The binder, an antibody Fv, covered a patch of helices and connecting loops on a phage integrase family protein from Burkholderia.

Target sequence: MEASLVEAPRLEHTLEGWFDARLVERLAAAGVATFAQLLALMRARRQRWYNAVPRLGKIGAQRLTDFIAQHPDTLGYL

Starting design: VH: EVQLVESGGDLVKPGGSLKLSCAASGFTFSDYEMSWVRQTPDKRLEWVATISSYLGYTYYPDSVKGRFTISRDNAKNTLYLQMSSLKSEDSAMYYCARLDYFSPEYTSYWGQGTLVTVSA VL: DIVMTQSPSSLTVTAGEKVTMSCTSSQSLLHTFIKKNMLTWYQQKPGQPPKVLIYWASNRYSGVPDRFTGSGSGTDFTLTISSVQAEDLAVYYCQNDLDYPLTFGGGTKLELK

The two are predicted to dock like this:
Amino acid sequence: MEASLVEAPRLEHTLEGWFDARLVERLAAAGVATFAQLLALMRARRQRWYNAVPRLGKIGAQRLTDFIAQHPDTLGYL
Amino acid sequence: EVQLVESGGDLVKPGGSLKLSCAASGFTFSDYEMSWVRQTPDKRLEWVATISSYLGYTYYPDSVKGRFTISRDNAKNTLYLQMSSLKSEDSAMYYCARLDYFSPEYTSYWGQGTLVTVSA
Amino acid sequence: DIVMTQSPSSLTVTAGEKVTMSCTSSQSLLHTFIKKNMLTWYQQKPGQPPKVLIYWASNRYSGVPDRFTGSGSGTDFTLTISSVQAEDLAVYYCQNDLDYPLTFGGGTKLELK
Repeated sequence: MEASLVEAPRLEHTLEGWFDARLVERLAAAGVATFAQLLALMRARRQRWYNAVPRLGKIGAQRLTDFIAQHPDTLGYL
Repeated sequence: EVQLVESGGDLVKPGGSLKLSCAASGFTFSDYEMSWVRQTPDKRLEWVATISSYLGYTYYPDSVKGRFTISRDNAKNTLYLQMSSLKSEDSAMYYCARLDYFSPEYTSYWGQGTLVTVSA
Repeated sequence: DIVMTQSPSSLTVTAGEKVTMSCTSSQSLLHTFIKKNMLTWYQQKPGQPPKVLIYWASNRYSGVPDRFTGSGSGTDFTLTISSVQAEDLAVYYCQNDLDYPLTFGGGTKLELK
């Protein structure tokens, strides 16, 4: 029974399965396929990083940052 | 030890062009975003350009956008600023800087600057 | 653009006095993801390039004496020198590190009597 197993997201993981398919497609259009690449984009573009991602606004971006913040041990973000 | 050494500052006439260089050493140059910051004769500091390490994004304030181009050559550990259509208000000391802002151990390095004077 | 405003433009004090200078931003400098106030204080001594003094509004850079204290949040920030020393003669600048353009304040010049 796998009910007691919880997989944590890791930097090398692709984004499929973690977020809905439309969001993953939008991130891929900006060159982002993994959590490591997502973090790199955010660092390079600063506060309004989501303007690089088609049809991603502030609310959607906040959901992504909130998710990353829930996994500090494996995603390693401040 | 991190070192940033600017060169190429000169006296130029309005409308002229000039290319500044910054030789970087003591760190893995390709991993870091790099910036140019200028200080005008009245001692005001103005950010001039940034080039990211990730995908080479470039950013400029409106005052230089369209006239200045930041670029980098990671094989030579060198940052560039190509300046064109120079104006008297571009006269300043130009600093090369590594302005880390997104690190648990924040660091910031500045060169000694190179002087650009735009005068008829 | 985030406008950075510093006051006063200059201060003249006696060594050993407490000094407070202000920096305000036209928009909040709180980064929505890393939850830090993206405000940097620089010190520039005569004839030298600027050097970082305080990052993230309140964190002293390595080697900066503890008499320097950064405080504030959002749009209102303060640099305090608890007991001014002769070597603190400088111009102090604040900078927006939140978003482009990376704007600077006009500076506060510290002079000693």

At the start, VH lay along the target's helix from Ala40 to Arg45, VL met the following loop at Gln47 and Arg48, and both reached Arg46. Binder residues are marked VH or VL, all others are the target's, and numbering is sequential along each chain. Every structure and effect described here was predicted by computation, and none was measured. The starting design was the first reference.

## Design 1

VH F102Y changed a ring resting on Arg43, and VL L98Q a leucine against Gln47. The pair came out behind in the prediction. No reliable pose emerged, though added polarity may have suited these packing sites poorly.

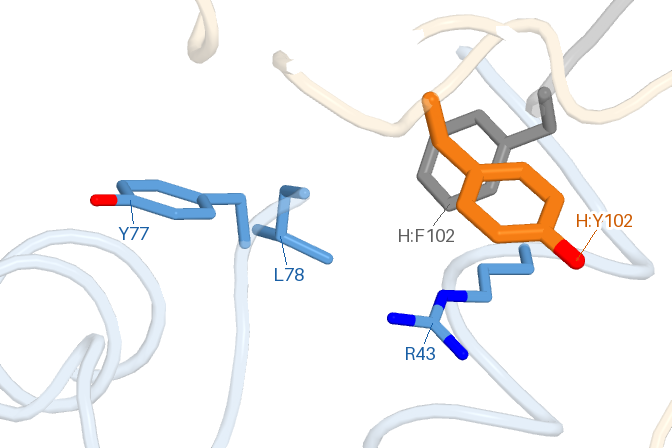
VH F102Y near Arg43, Tyr77 and Leu78, with the old side chain gray, the new one orange and target residues blue. These views use one predicted model apiece and draw its polar contacts as dashes; the text goes by what most predictions agree on, which may be fewer bonds.

## Design 2

VH S52Q, VH Y57F and VL Y100R were combined. VH Ser52 had touched Ala44, VH Tyr57 had covered Leu41, Ala44 and Arg45, and VL Tyr100 had packed against and hydrogen-bonded to Arg46. The modelled interaction got much weaker. The pose was uncertain, but another positive charge beside Arg46 was a plausible liability.

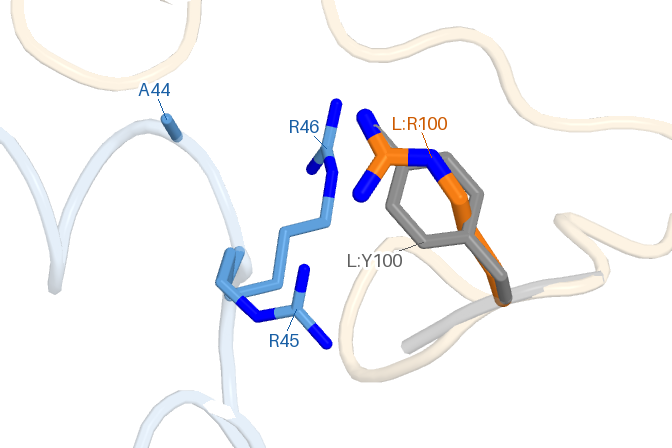
VL Y100R overlaid on the earlier pose, beside Ala44, Arg45 and Arg46.

## Design 3

VH F102G removed the ring on Arg43, while VL L98Y enlarged the side chain on Gln47. These changes were expected to hurt badly, and the binder could not be placed reliably. Glycine may have loosened CDR-H3, or tyrosine may have fitted poorly.

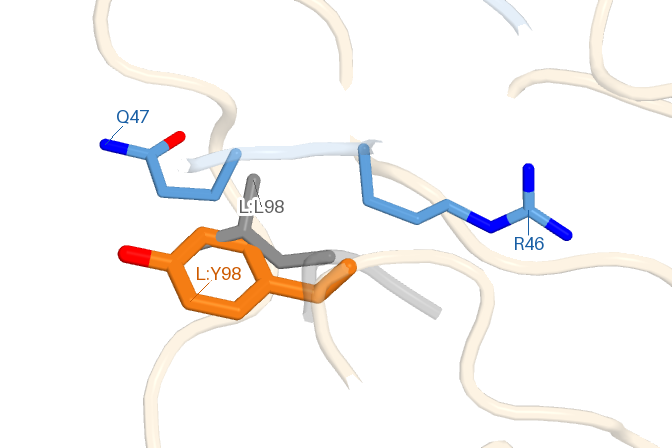
VL L98Y with Arg46 and Gln47.

## Design 4

VL F33Y added a hydroxyl to the ring on Thr65 and Ile68, and VL D99H replaced the salt-bridge partner of Arg48. The design fell far behind in the prediction, with no dependable pose. Losing the charge pair or burying the hydroxyl could have been responsible.

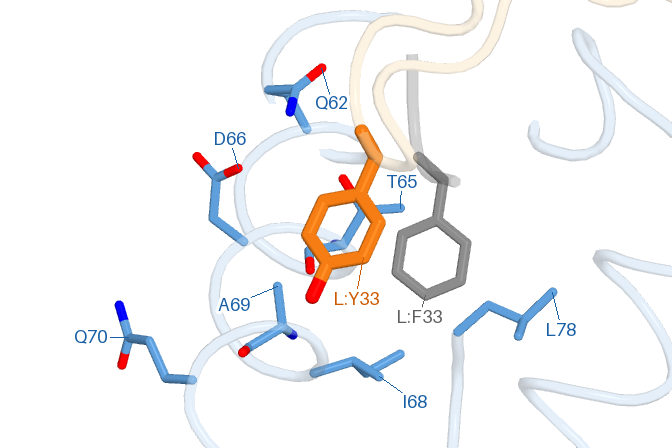
VL F33Y superimposed on the earlier pose, near Gln62, Thr65 and Ile68.

## Design 5

This design joined VH Y54W, VH Y57D and VL D99F. The two VH tyrosines had together covered Ala40, Leu41, Ala44 and Arg45, and VL Asp99 had paired with Arg48. The modelled interaction weakened. Its geometry was unresolved, although aspartate would be a poor substitute for a ring over leucine and alanine.

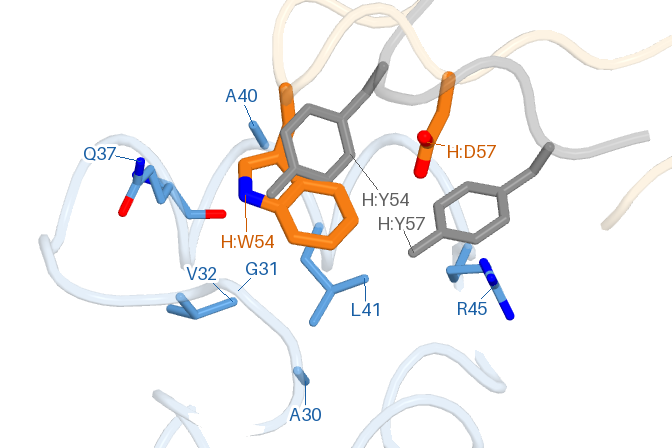
VH Y54W and Y57D around Ala40, Leu41 and Arg45.

## Design 6

VH Y101L replaced a tyrosine that lay on Arg46 and hydrogen-bonded to the Arg43 backbone. VL T32I changed a residue whose backbone bonded to Gln47. The pair came out far ahead in the prediction and became the reference.

VL Ile32 kept the backbone bond and added packing on Gln47, whereas VH Leu101 only grazed Arg46 and Tyr77. VH Leu55 took over Ala40 and Leu41 from VH Tyr54. The isoleucine's larger nonpolar surface may have helped, but it was not tested alone.

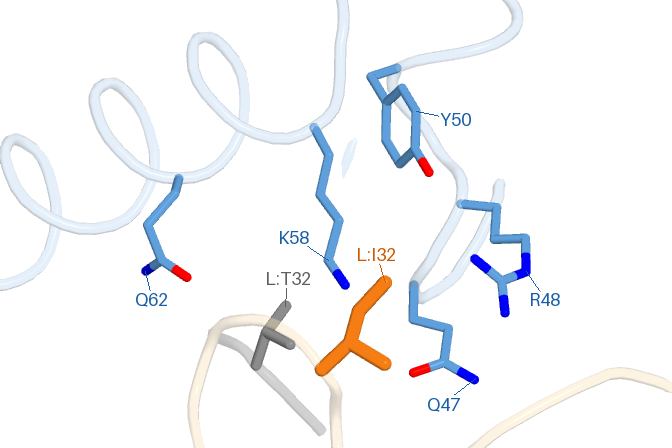
VL T32I among Gln47, Arg48 and Tyr50.

## Design 7

VH L101Y restored the tyrosine, alongside VL D97N and the framework change VL Y55W. VH Leu101 and VL Asp97 had only brushed Arg46, the leucine also Tyr77, and VL Tyr55 had no stable contact. The modelled interaction got stronger, and all three were carried forward.

VH Tyr101 packed on Arg43 and Arg46, while VL Trp55 made no lasting contact. VL Asn97 engaged Arg46 through backbone and side-chain hydrogen bonds. Closer engagement of this arginine was a likely contributor.

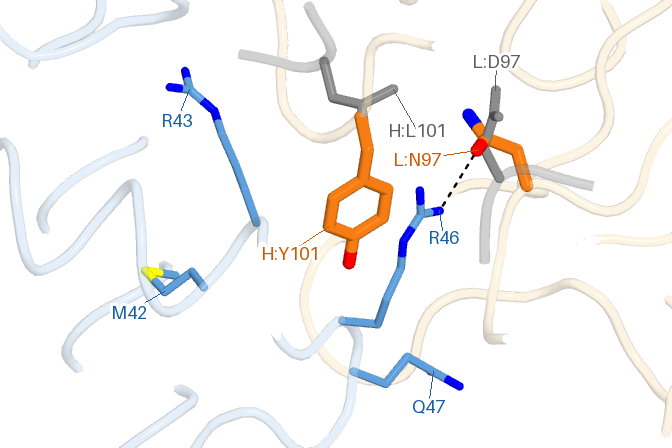
VH L101Y and VL D97N around Arg43 and Arg46.

## Design 8

VH F102Y was paired with VL N97D. VH Phe102 had been lying on Leu39 and Met42 with a backbone bond to Arg43, and VL Asn97 had held Arg46. The combination was expected to hurt substantially.

VH Tyr102 packed on Arg43 and Leu78 instead, and VL Asp97 kept only the backbone bond to Arg46, forming no salt bridge. Leaving the hydrophobic patch, losing the amide's bond, or both probably mattered.

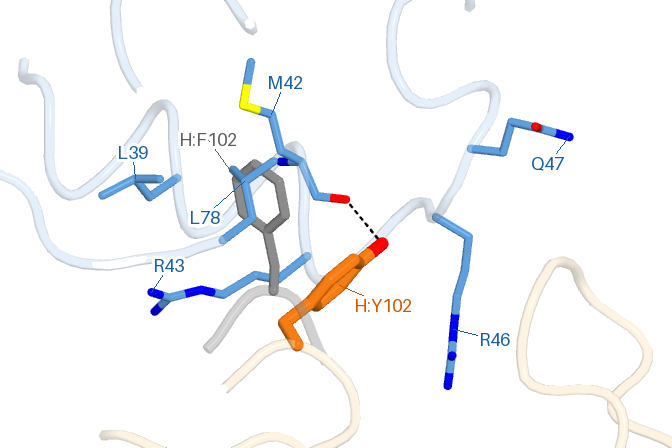
VH F102Y near Leu39, Met42, Arg43 and Leu78.

## Design 9

The changes were VH S52L, VH Y101I and VL F33L. VH Ser52 had touched Ala44, and VH Tyr101 Arg43 and Arg46. VL Phe33 had nestled among Tyr50, Lys58, Ala61, Gln62 and Thr65. The modelled interaction became far weaker, without a trustworthy pose. Leucine may have underfilled the ring's pocket or crowded Ala44.

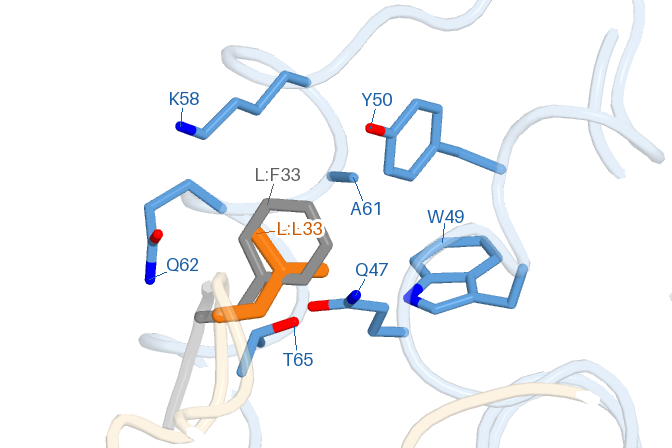
VL F33L among Tyr50, Lys58, Ala61, Gln62 and Thr65.

## Design 10

VH Y59D replaced a ring that packed on Ala44 and bonded to its backbone, and VH Y101Q the ring on Arg43 and Arg46. The prediction came out about level, so the reference stayed. VH Asp59 formed a salt bridge with Arg45, while VH Gln101 had no stable partner. The new charge pair may have offset the lost packing.

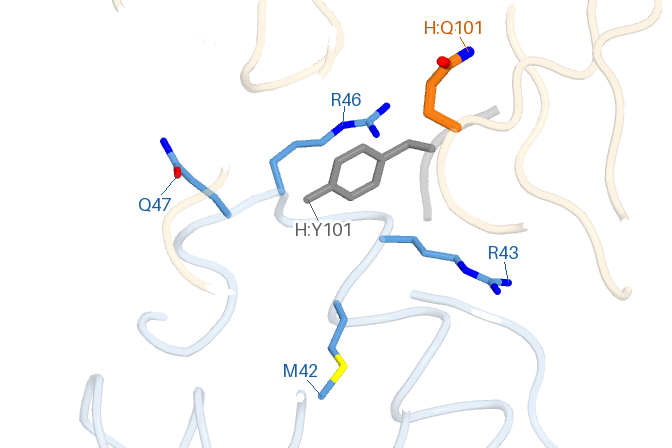
VH Y101Q near Arg43 and Arg46.

## Design 11

VH E33S, Y54A and F102I were made together. VH Glu33 had formed a salt bridge with Arg46. VH Tyr54 had bonded to the Gly31 backbone and covered Gln37, Ala40 and Leu41, and VH Phe102 had contacted Leu39, Met42 and Arg43. The design came out ahead in the prediction and became the reference.

The pose shifted, and none of the new side chains made a firm contact. VH Tyr101 left the arginines, while VH Asp31 reached Leu11 and VH Leu55 settled on Gln37 and Leu41. Smaller side chains may have allowed a better overall seating.

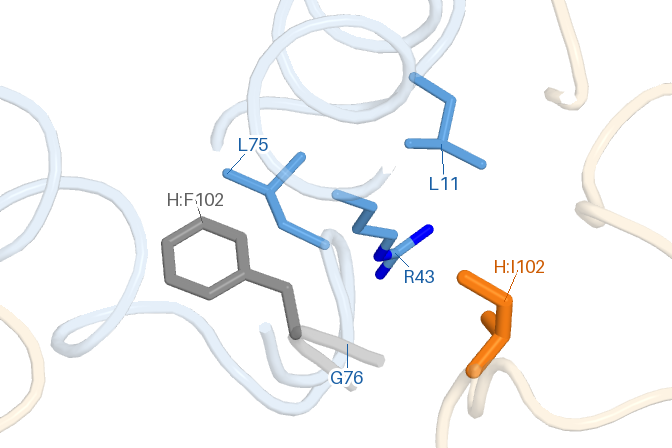
VH F102I near Leu11, Arg43, Leu75 and Gly76, with the earlier binder laid onto the new pose.

## Design 12

VH D31S altered the contact with Leu11, and VL F33Y the ring between Tyr50 and Thr65. VL Y100F changed a tyrosine that lay on Arg46 and bonded to the Ala44 backbone. The set was expected to hurt greatly and gave no convincing pose. It may have removed a useful hydroxyl at one site while forcing one into a snug pocket at another.

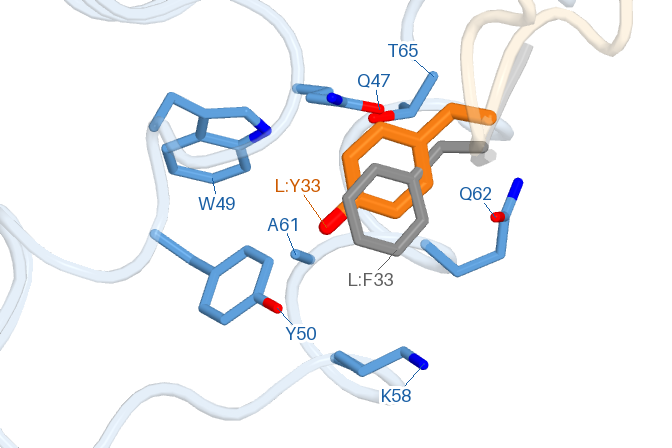
VL F33Y with Tyr50, Ala61, Gln62 and Thr65.

## Design 13

VH Y57N replaced the ring over Leu41, Ala44 and Arg45, while VL N97K and Y100M replaced two partners of Arg46. The modelled interaction weakened sharply. Placement was uncertain, but two aromatic surfaces were gone, and lysine would likely repel the arginine.

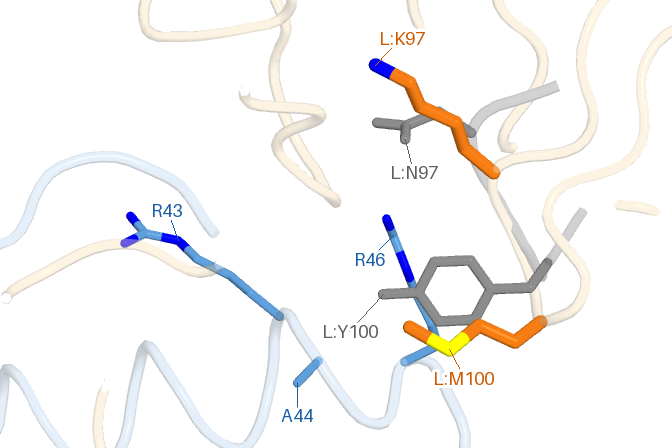
VL Y100M and N97K beside Arg43, Ala44 and Arg46.

## Design 14

VH S52N, VL F33R and VL N97L changed, respectively, a faint contact with Ala40 and Ala44, the ring in the Tyr50 pocket, and the amide on Arg46. The design landed far behind in the prediction, its pose unsettled. Arginine probably suited a pocket bordered by Lys58 poorly, and leucine's side chain could not hydrogen-bond.

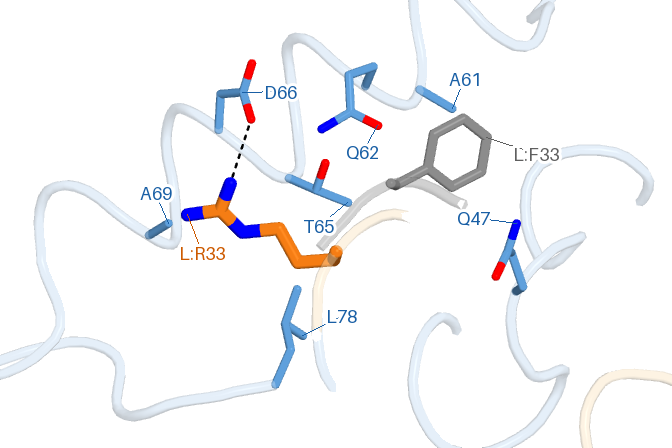
VL F33R near Ala61, Gln62 and Thr65.

## Design 15

VH Y59V, VL K35L and VL L98S were combined. VH Tyr59 had held Ala44, VL Lys35 had skimmed Gln62, and VL Leu98 had packed on Gln47 with a backbone bond to Arg46. The modelled interaction got much weaker.

VH Val59 scarcely reached Ala44, VL Leu35 had no stable contact, and VL Ser98 hydrogen-bonded to Gln47. That bond apparently could not offset packing lost here and at Leu41, Arg43 and Tyr77.

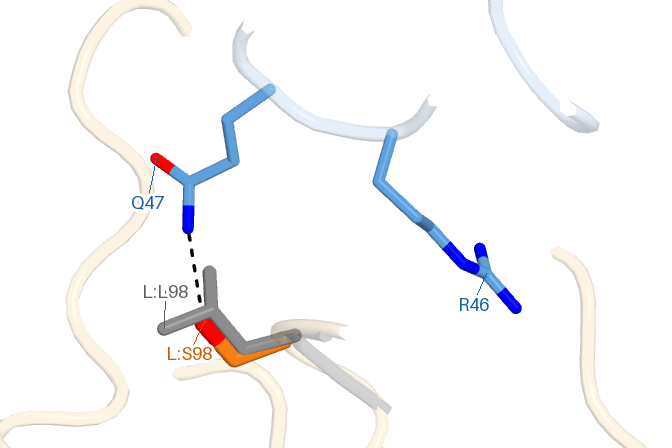
VL L98S beside Arg46 and Gln47.

## Design 16

VH Y57F, VH Y106F and VL I32V each trimmed a side chain. The old residues had rested on the Leu41 to Arg45 stretch, Tyr77 and Gln47, respectively. The trimming was expected to hurt.

VH Phe57 and VL Val32 kept their contacts, but VH Phe106 lost Tyr77. Packing by VH Asp100 on Arg43 and the VL Leu98 backbone bond to Arg46 also disappeared. These losses may have outweighed new contacts with both arginines.

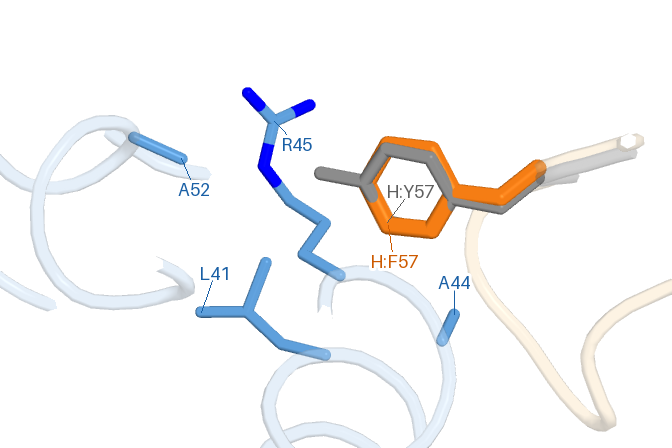
VH Y57F over Leu41, Ala44 and Arg45.

## Design 17

VH S53N and VL L30R changed residues that lightly touched Ala36 and Ala40, and Gln47, respectively. VL Y100Q replaced the tyrosine spanning Ala44 and Arg46. The design came out behind in the prediction.

VH Asn53 and VL Arg30 stayed marginal, and VL Gln100 only brushed the tyrosine's former partners. Losing that ring and its hydrogen bond seemed the likeliest cause, though contacts with Leu11 and Gln37 also vanished.

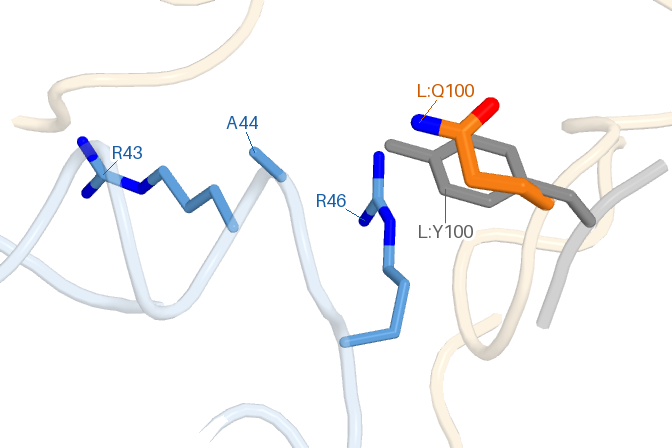
VL Y100Q next to Arg43, Ala44 and Arg46.

## The resulting binder

Design 11 was the best overall, far ahead of the start in the prediction and with a confidently modelled interface. It carried VH E33S, Y54A and F102I, and VL T32I, Y55W and D97N.

Final sequence: VH: EVQLVESGGDLVKPGGSLKLSCAASGFTFSDYSMSWVRQTPDKRLEWVATISSALGYTYYPDSVKGRFTISRDNAKNTLYLQMSSLKSEDSAMYYCARLDYISPEYTSYWGQGTLVTVSA VL: DIVMTQSPSSLTVTAGEKVTMSCTSSQSLLHIFIKKNMLTWYQQKPGQPPKVLIWWASNRYSGVPDRFTGSGSGTDFTLTISSVQAEDLAVYYCQNNLDYPLTFGGGTKLELK

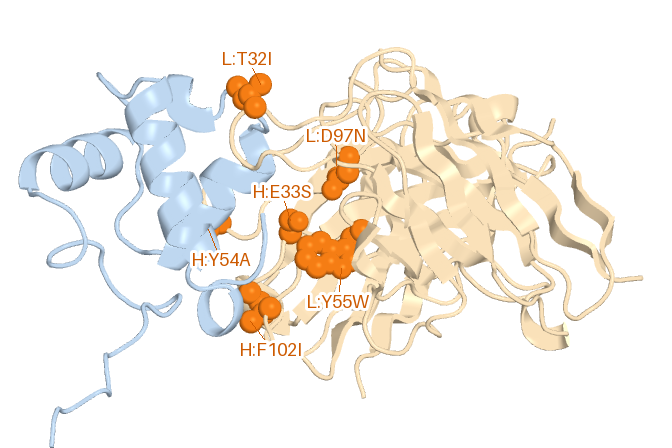
The whole final complex, with the target pale blue, the binder pale orange and side chains that differ from the start as orange spheres.

## What this target wants

Changes always came in groups, so preferences at single positions remained inferences. Around Arg46 and Gln47, the predictions favored neutral hydrogen bonding and close packing: an amide at VL 97, tyrosine at VL 100, and aliphatic side chains at VL Ile32 and Leu98. They favored phenylalanine at VL 33, in the pocket formed by Tyr50, Lys58, Ala61, Gln62 and Thr65.

Along the helix from Gln37 to Arg45, the favored design used VH Leu55, Tyr57 and Tyr59 for cover, with VH Asp100 forming a salt bridge to Arg43. Aromatic VH Tyr106, VL Trp55 and VL Trp56 met Tyr77. Large rings at VH 54, 101 and 102 were not essential.

The predictions argued against enlarging VH Ser52, placing positive charges beside Arg46, or replacing VL Phe33, VL Asn97, VL Tyr100 or VH Tyr57, even with close chemical relatives.